Q: The target is a DUF1735 domain-containing protein from Parabacteroides, with this sequence: MKKVILFISIICCIFSCNDSKDIDRIEEYMNVYIPLCVEKNSILQTVPLVKNSVNFVEISNFNFNSDTLFLLGAYCGGTLAPSEDLKVEFSLATDSLVSLQKKNVSQSVYQQLPEKYYSIENWNVTIPKGHENGYLNVNLKLSQIPAGSKFILPIRINSVSKYDLDPEKSFILLAINKPDK

The starting minibinder is: EYEPSFEVKIKNVKSPQEAVDKVKELTPDFNFLVIIAWKDENGVSVLLERRGFTKEEREEIRRRLQ

Computed backbone of the complex, before any changes:
Amino acid sequence: MKKVILFISIICCIFSCNDSKDIDRIEEYMNVYIPLCVEKNSILQTVPLVKNSVNFVEISNFNFNSDTLFLLGAYCGGTLAPSEDLKVEFSLATDSLVSLQKKNVSQSVYQQLPEKYYSIENWNVTIPKGHENGYLNVNLKLSQIPAGSKFILPIRINSVSKYDLDPEKSFILLAINKPDK
Amino acid sequence: EYEPSFEVKIKNVKSPQEAVDKVKELTPDFNFLVIIAWKDENGVSVLLERRGFTKEEREEIRRRLQ
């Protein structure tokens, strides 16, 4: 009788302690960030405008003769997808652009992209439950930009409804370098 | 061999947004980013990115999005 009770107690302890504690621990490491701060592959210009900055992005595939839909991703994950719909609010990051230009005078050749050259219909994005990404739709009116212009569109994740923001990967400075014609 | 990103042309769509909606609908089992979509003479081009695509993955994505 004592040996049977001991075996049952050991088995119950092993099974009863893992699931909720492991899930809570996994969710503690989940965060929200902009994947373009990480995904710098062969099609993106890899030369940062400021040395060692992950926030500068230049897209080599822009067609400046065509207006373009730019999809700015928000990613939430770790080992799991979000357990509920995650609401993500984006906003302009003008202060991040100004701060960069104060630190690096060579970046002063860029101006913030004027509002007439882009439109964003909804700054609020949902990462659906069970999905890892949501997208801010940015309509870029690239054909209307004057030849030779150097602009930056600075955008941040301003807030999320759950989990932590990664502060180093929560904004981008999208460089738009229209060639001379 | 790996390609970290590739461009796919989507036909029979009216707009960049429609092309992106089609990508999301027809490739829900792939984990990649959609980066840009733009209209040109032959349809809408969409740029996809992740850490890499195998030849087989690129061919399957193109097959679904024809």

A: All structures and binding effects here are computed, and would need experiments to confirm them.

Q: With the starting design as the reference, what does Pro16Asp do in the binder's first helix?

A: The design ranks about the same, so the reference stays. Both proline and aspartate rest against target Leu69, suggesting that this contact does not require the proline ring.

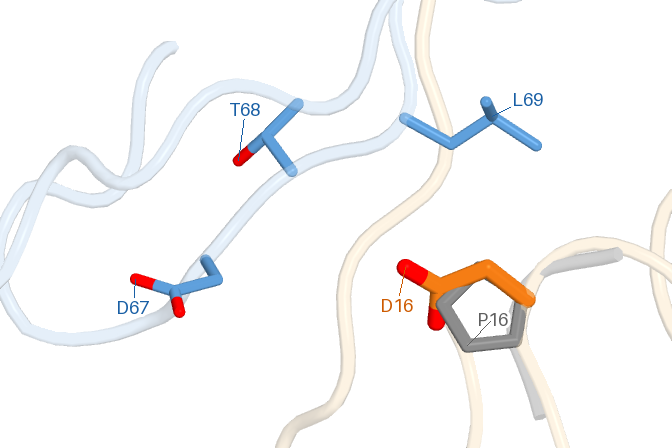
Pro16Asp near target Asp67, Thr68 and Leu69, with the old side chain gray, the new one orange and target residues blue. Here and below, any dashes link polar atoms that lie close in one sampled model; the text goes by what most predictions agree on, which may be fewer bonds.

Q: What about Val20Leu with Lys24Arg, in the same helix?

A: Predicted binding is much weaker. Leucine keeps valine's contact with target Leu71, but arginine only grazes target Tyr135, where lysine packed. Binder Ile36 and Leu47 also lose target Asn61. The larger side chains may unsettle the fit, though neither can be blamed alone.

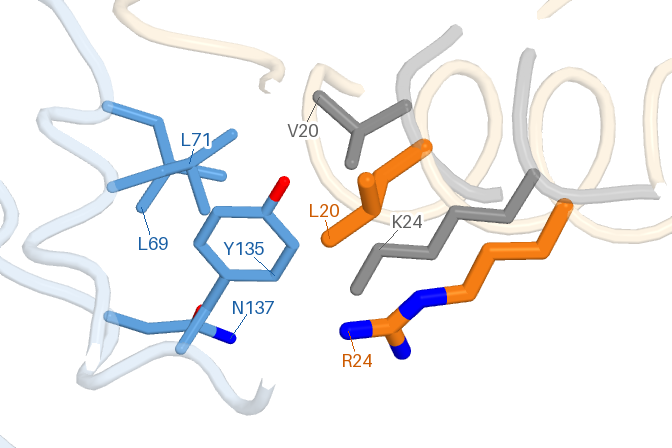
Val20Leu and Lys24Arg with target Leu69, Leu71 and Tyr135.

Q: And Val20Met with the loop mutation Arg51Ala?

A: This pair comes out far behind in the prediction. Methionine reaches target Leu69 as well as Leu71, while alanine gives up arginine's faint contact with target Glu39. Binder Lys24 and Val34 lose target Tyr135. Added bulk or the missing positive charge could be responsible.

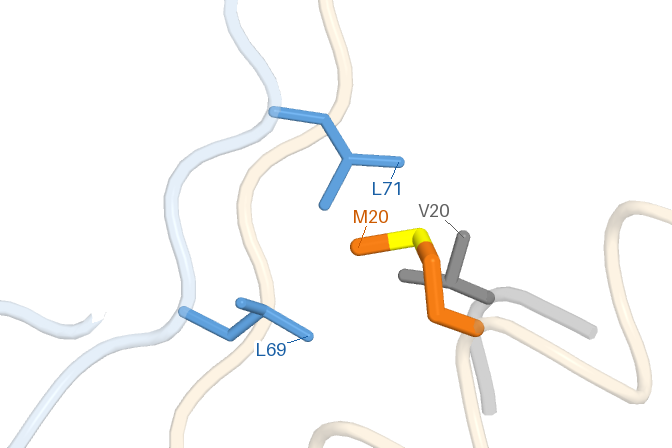
Val20Met beside target Leu69 and Leu71.

Q: How does Ser5Val fare, in the loop near the binder's N-terminus?

A: The ranking hardly moves, and the mutation is not kept. Serine lies against target Ile43, whereas valine just brushes target Thr46 and Val47. Greater hydrophobicity alone brings no evident gain.

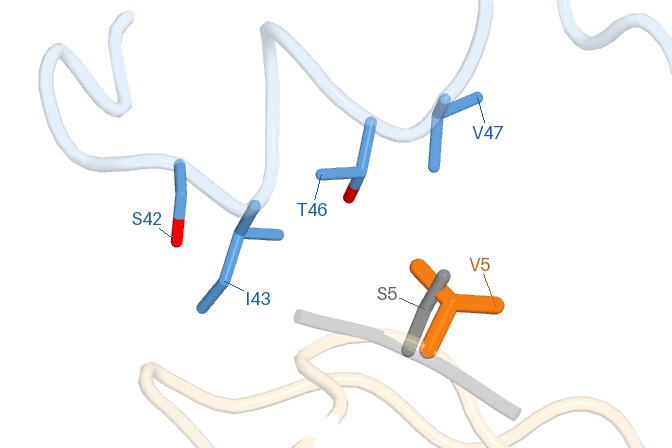
Ser5Val among target Ser42, Ile43, Thr46 and Val47.

Q: What happens with Ala37Asn, in the binder's second strand?

A: The calculation strongly disfavors it. Alanine forms a backbone hydrogen bond with target Leu69, helping pair the two proteins' strands. With asparagine no reliable binding arrangement emerges, perhaps because a larger, polar group fits poorly here.

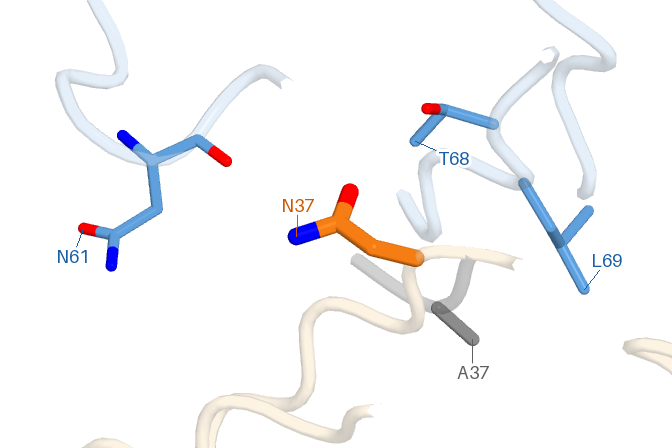
Ala37Asn overlaid on the reference pose, near target Asn61, Thr68 and Leu69.

Q: And Ala37Val?

A: It comes out level in the prediction, so alanine stays. Valine, which suits strands, preserves the backbone bond to target Leu69. Binder Leu33 gains a backbone bond to target Gly73, while the helix loses some packing, and these changes may offset each other.

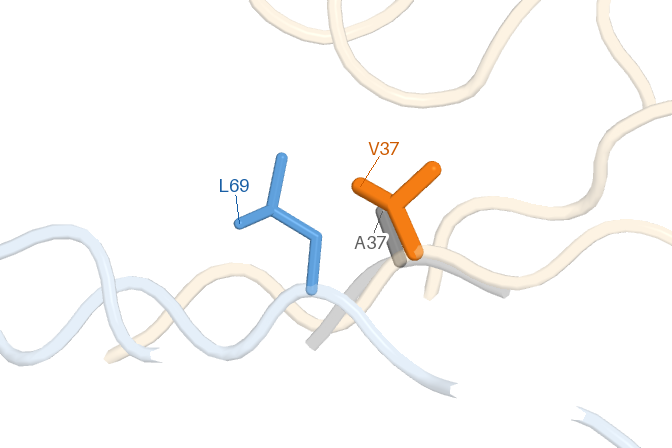
Ala37Val beside target Leu69.

Q: What does Ala37His do?

A: It ranks far lower. The strand pairing seen with alanine gives way to an uncertain placement of the binder. The bulky, polar ring plausibly has too little room.

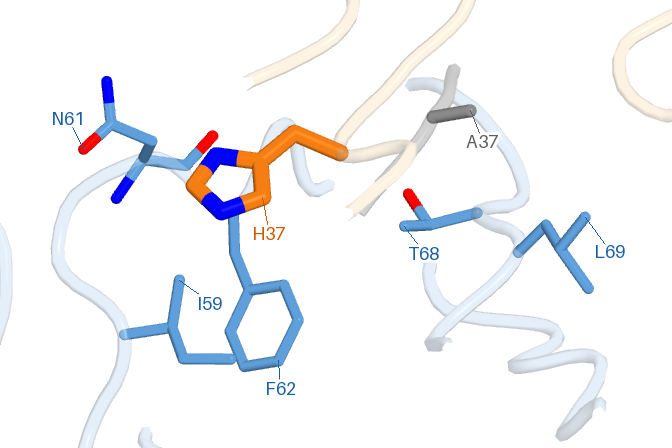
Ala37His overlaid on the reference pose, near target Ile59, Asn61, Phe62, Thr68 and Leu69.

Q: Back in the N-terminal loop, what about Pro4Asp?

A: Predicted binding is stronger, and this design becomes the reference. Proline packs against target Asn41, whereas aspartate only skims target Ser42 and Ile43. The contacts do not explain the gain, though a more flexible or more polar loop might.

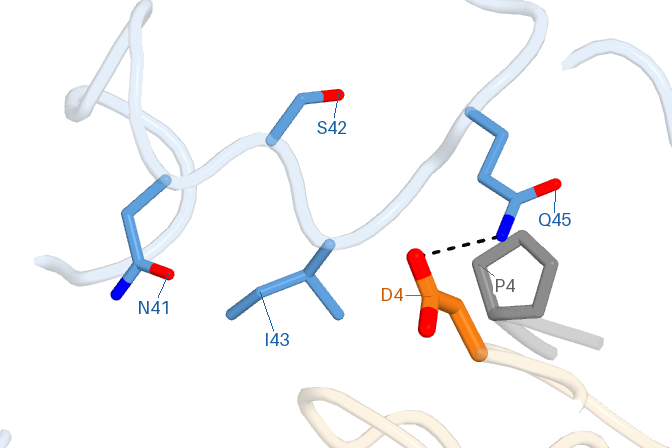
Pro4Asp near target Asn41, Ser42 and Ile43.

Q: With Asp4 carried forward, how does Trp38Glu fare in the second strand?

A: It ranks lower. Tryptophan covers target Asn63, Ser66 and Thr68. Glutamate still touches Thr68 and hydrogen-bonds to it and to the Asn63 backbone. Those bonds apparently fail to repay the loss of a broad ring and the cost of drawing a charge out of water.

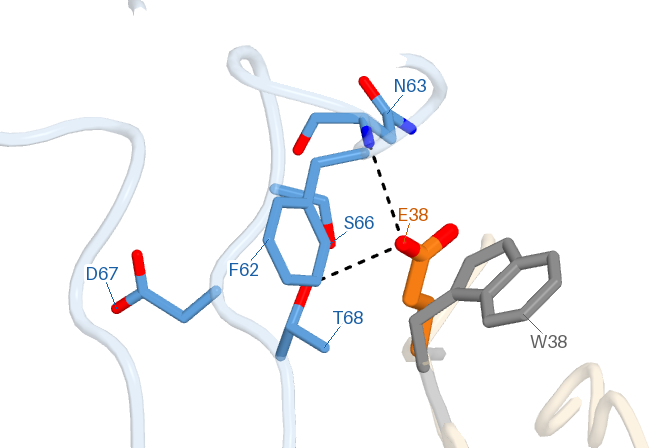
Trp38Glu with target Asn63, Ser66 and Thr68.

Q: What if Val20Met in the helix accompanies Ile35Thr in the second strand?

A: The calculation heavily disfavors the combination. Methionine adds target Tyr135 to valine's Leu71 contact, and threonine keeps isoleucine's backbone bond to Leu71. However, binder Gln17 and Lys24 lose their packing on the target. Crowding at 20 or a less hydrophobic residue at 35 could each contribute.

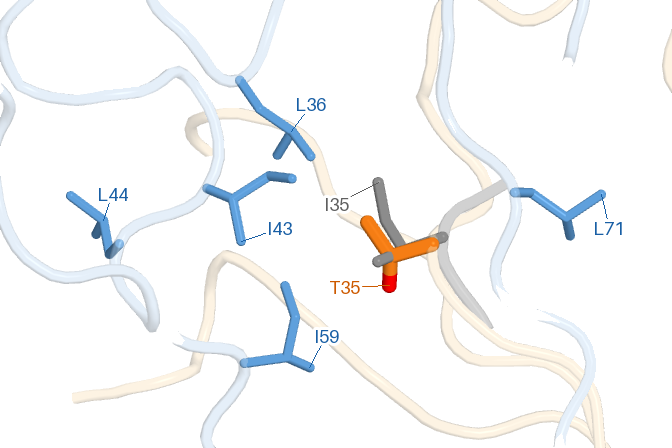
Ile35Thr near target Leu36, Ile43, Leu44, Ile59 and Leu71.

Q: What about Ala37Met in that strand?

A: Predicted binding is far weaker. The backbone bond to target Leu69 survives, but binder Gln17 loses target Leu69 and Asn137, and Lys24 loses target Tyr135. The long side chain may disturb how the helix sits, even with the strands paired.

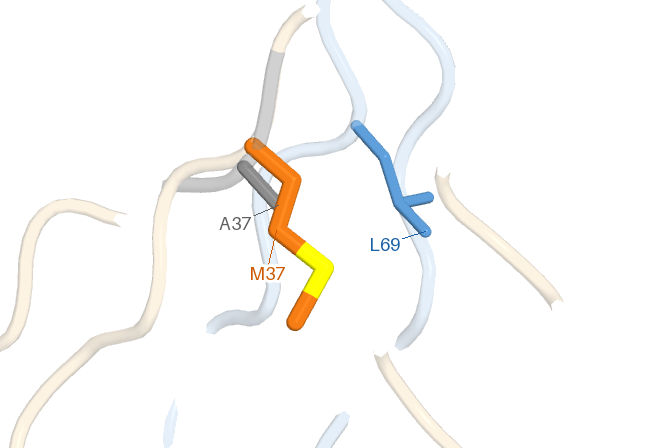
Ala37Met beside target Leu69.

Q: And Val20Glu together with Ile35Val?

A: This design falls far behind in the prediction. Both original residues meet target Leu71, Val20 by packing and Ile35 through its backbone, but the variant has no dependable pose. A charge against leucine is a plausible cause, though shortening residue 35 may matter too.

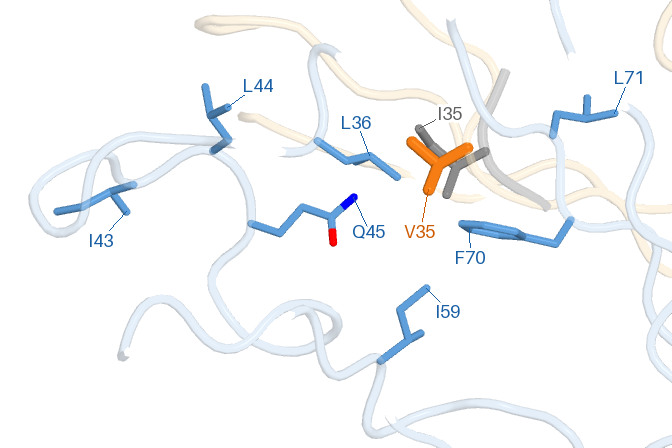
Ile35Val overlaid on the reference pose, near target Ile43, Leu44, Phe70 and Leu71.

Q: How does Ala37Leu compare with the reference?

A: It ranks much lower. The binder shifts, and alanine's backbone bond is replaced by glancing contacts with target Leu69, Phe70 and Leu71. Since valine is tolerated but asparagine, histidine, methionine and leucine are not, size seems to be the main limit here.

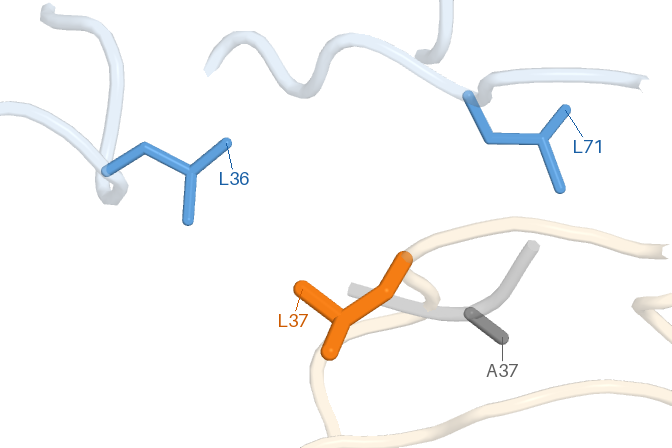
Ala37Leu near target Leu36 and Leu71, with the old binder overlaid on the new pose.

Q: What does Arg50Asn do, in the loop after the third strand?

A: The calculation shows no real preference, so arginine stays. It has no consistent target partner, and asparagine scarcely reaches target Asn41. The binder shifts, gaining contact with target Gly73 and Asn133 while losing some with Tyr135, apparently an even trade.

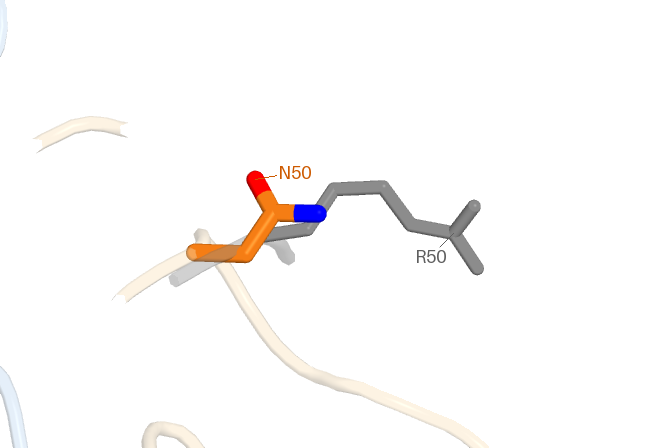
Arg50Asn, with no target residue close enough to be drawn.

Q: And Phe32Ile, in the loop before the second strand?

A: Predicted binding is weaker. Phenylalanine lightly touches target Asn133 and Tyr135. Isoleucine makes a backbone hydrogen bond to Tyr135, but binder Val34 loses its own bond to that residue. This exchange does not clearly explain the drop; the aromatic ring may help shape the loop.

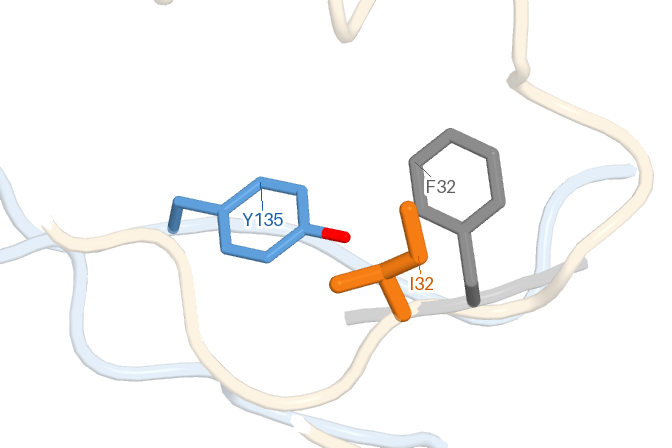
Phe32Ile beside target Tyr135.

Q: What about Asp4Lys with Ser5Pro, in the N-terminal loop?

A: The pair is favored by the calculation and becomes the reference. Lysine, like aspartate, only grazes target Ile43. Serine has no lasting contact in the previous reference, whereas proline packs against target Ile43 and Asn61. The binder shifts, so that Val20 reaches target Leu69 and Leu33 bonds to the target Gly73 backbone, while Val34 loses target Leu71 and Tyr135. Proline's ring may steady the loop, but its effect cannot be separated from lysine's.

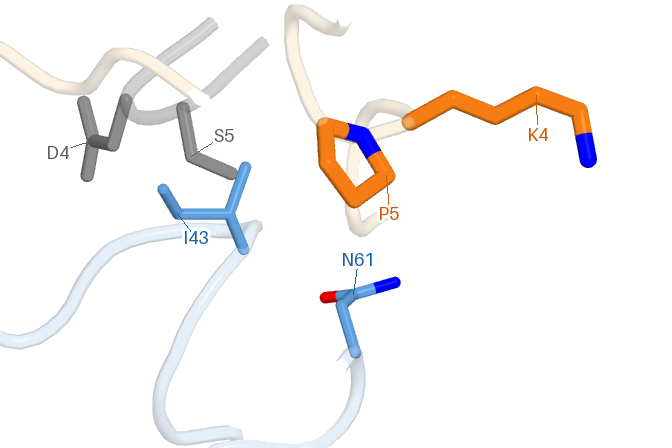
Asp4Lys and Ser5Pro near target Ile43 and Asn61, with the old binder overlaid on the new pose.

Q: Which design is best overall?

A: That last one, which carries Pro4Lys and Ser5Pro relative to the start. It ranks far higher than the starting design, and its interface is predicted with confidence.

Its sequence is: EYEKPFEVKIKNVKSPQEAVDKVKELTPDFNFLVIIAWKDENGVSVLLERRGFTKEEREEIRRRLQ

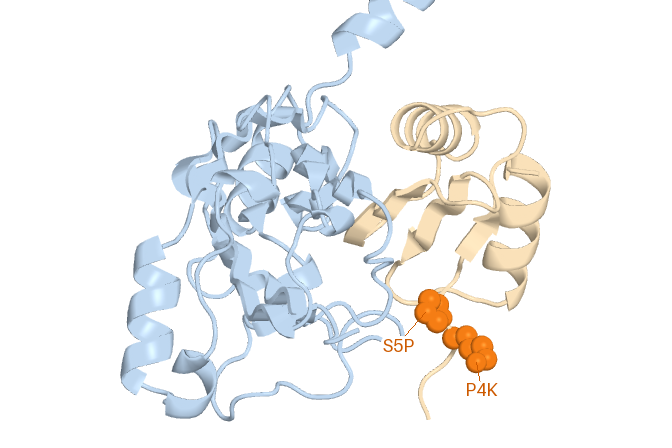
The final complex, with the target pale blue, the binder pale orange and side chains that differ from the start as orange spheres.

Q: What does this target want from a binder?

A: The predictions favor a paired strand, with the backbones of binder Leu33, Ile35 and Ala37 hydrogen-bonded to target Gly73, Leu71 and Leu69. Hydrophobic side chains flank these bonds: binder Val34 and Ile36 meet target Phe70, and Ile35 meets target Leu71 and Tyr135. Position 37 should stay small, either alanine or valine.

In the helix, the favored arrangement puts Val20 against target Leu69 and Leu71, and Lys24 against target Tyr135. Every design with a larger or charged residue at 20 ranks far lower, though each carries a second mutation.

At the edges, the calculation prefers aromatic Phe32 and Trp38, by target Tyr135 and Asn63, to the replacements tried. The best design also has Pro5 against target Ile43 and Asn61, a polar residue at 4, and a salt bridge from binder Arg51 to target Glu39. Positions 16 and 50 tolerate the polar swaps tried. The predictions mainly argue against bulk at 37 and against trading the ring at 38 for a charge, even one that adds hydrogen bonds.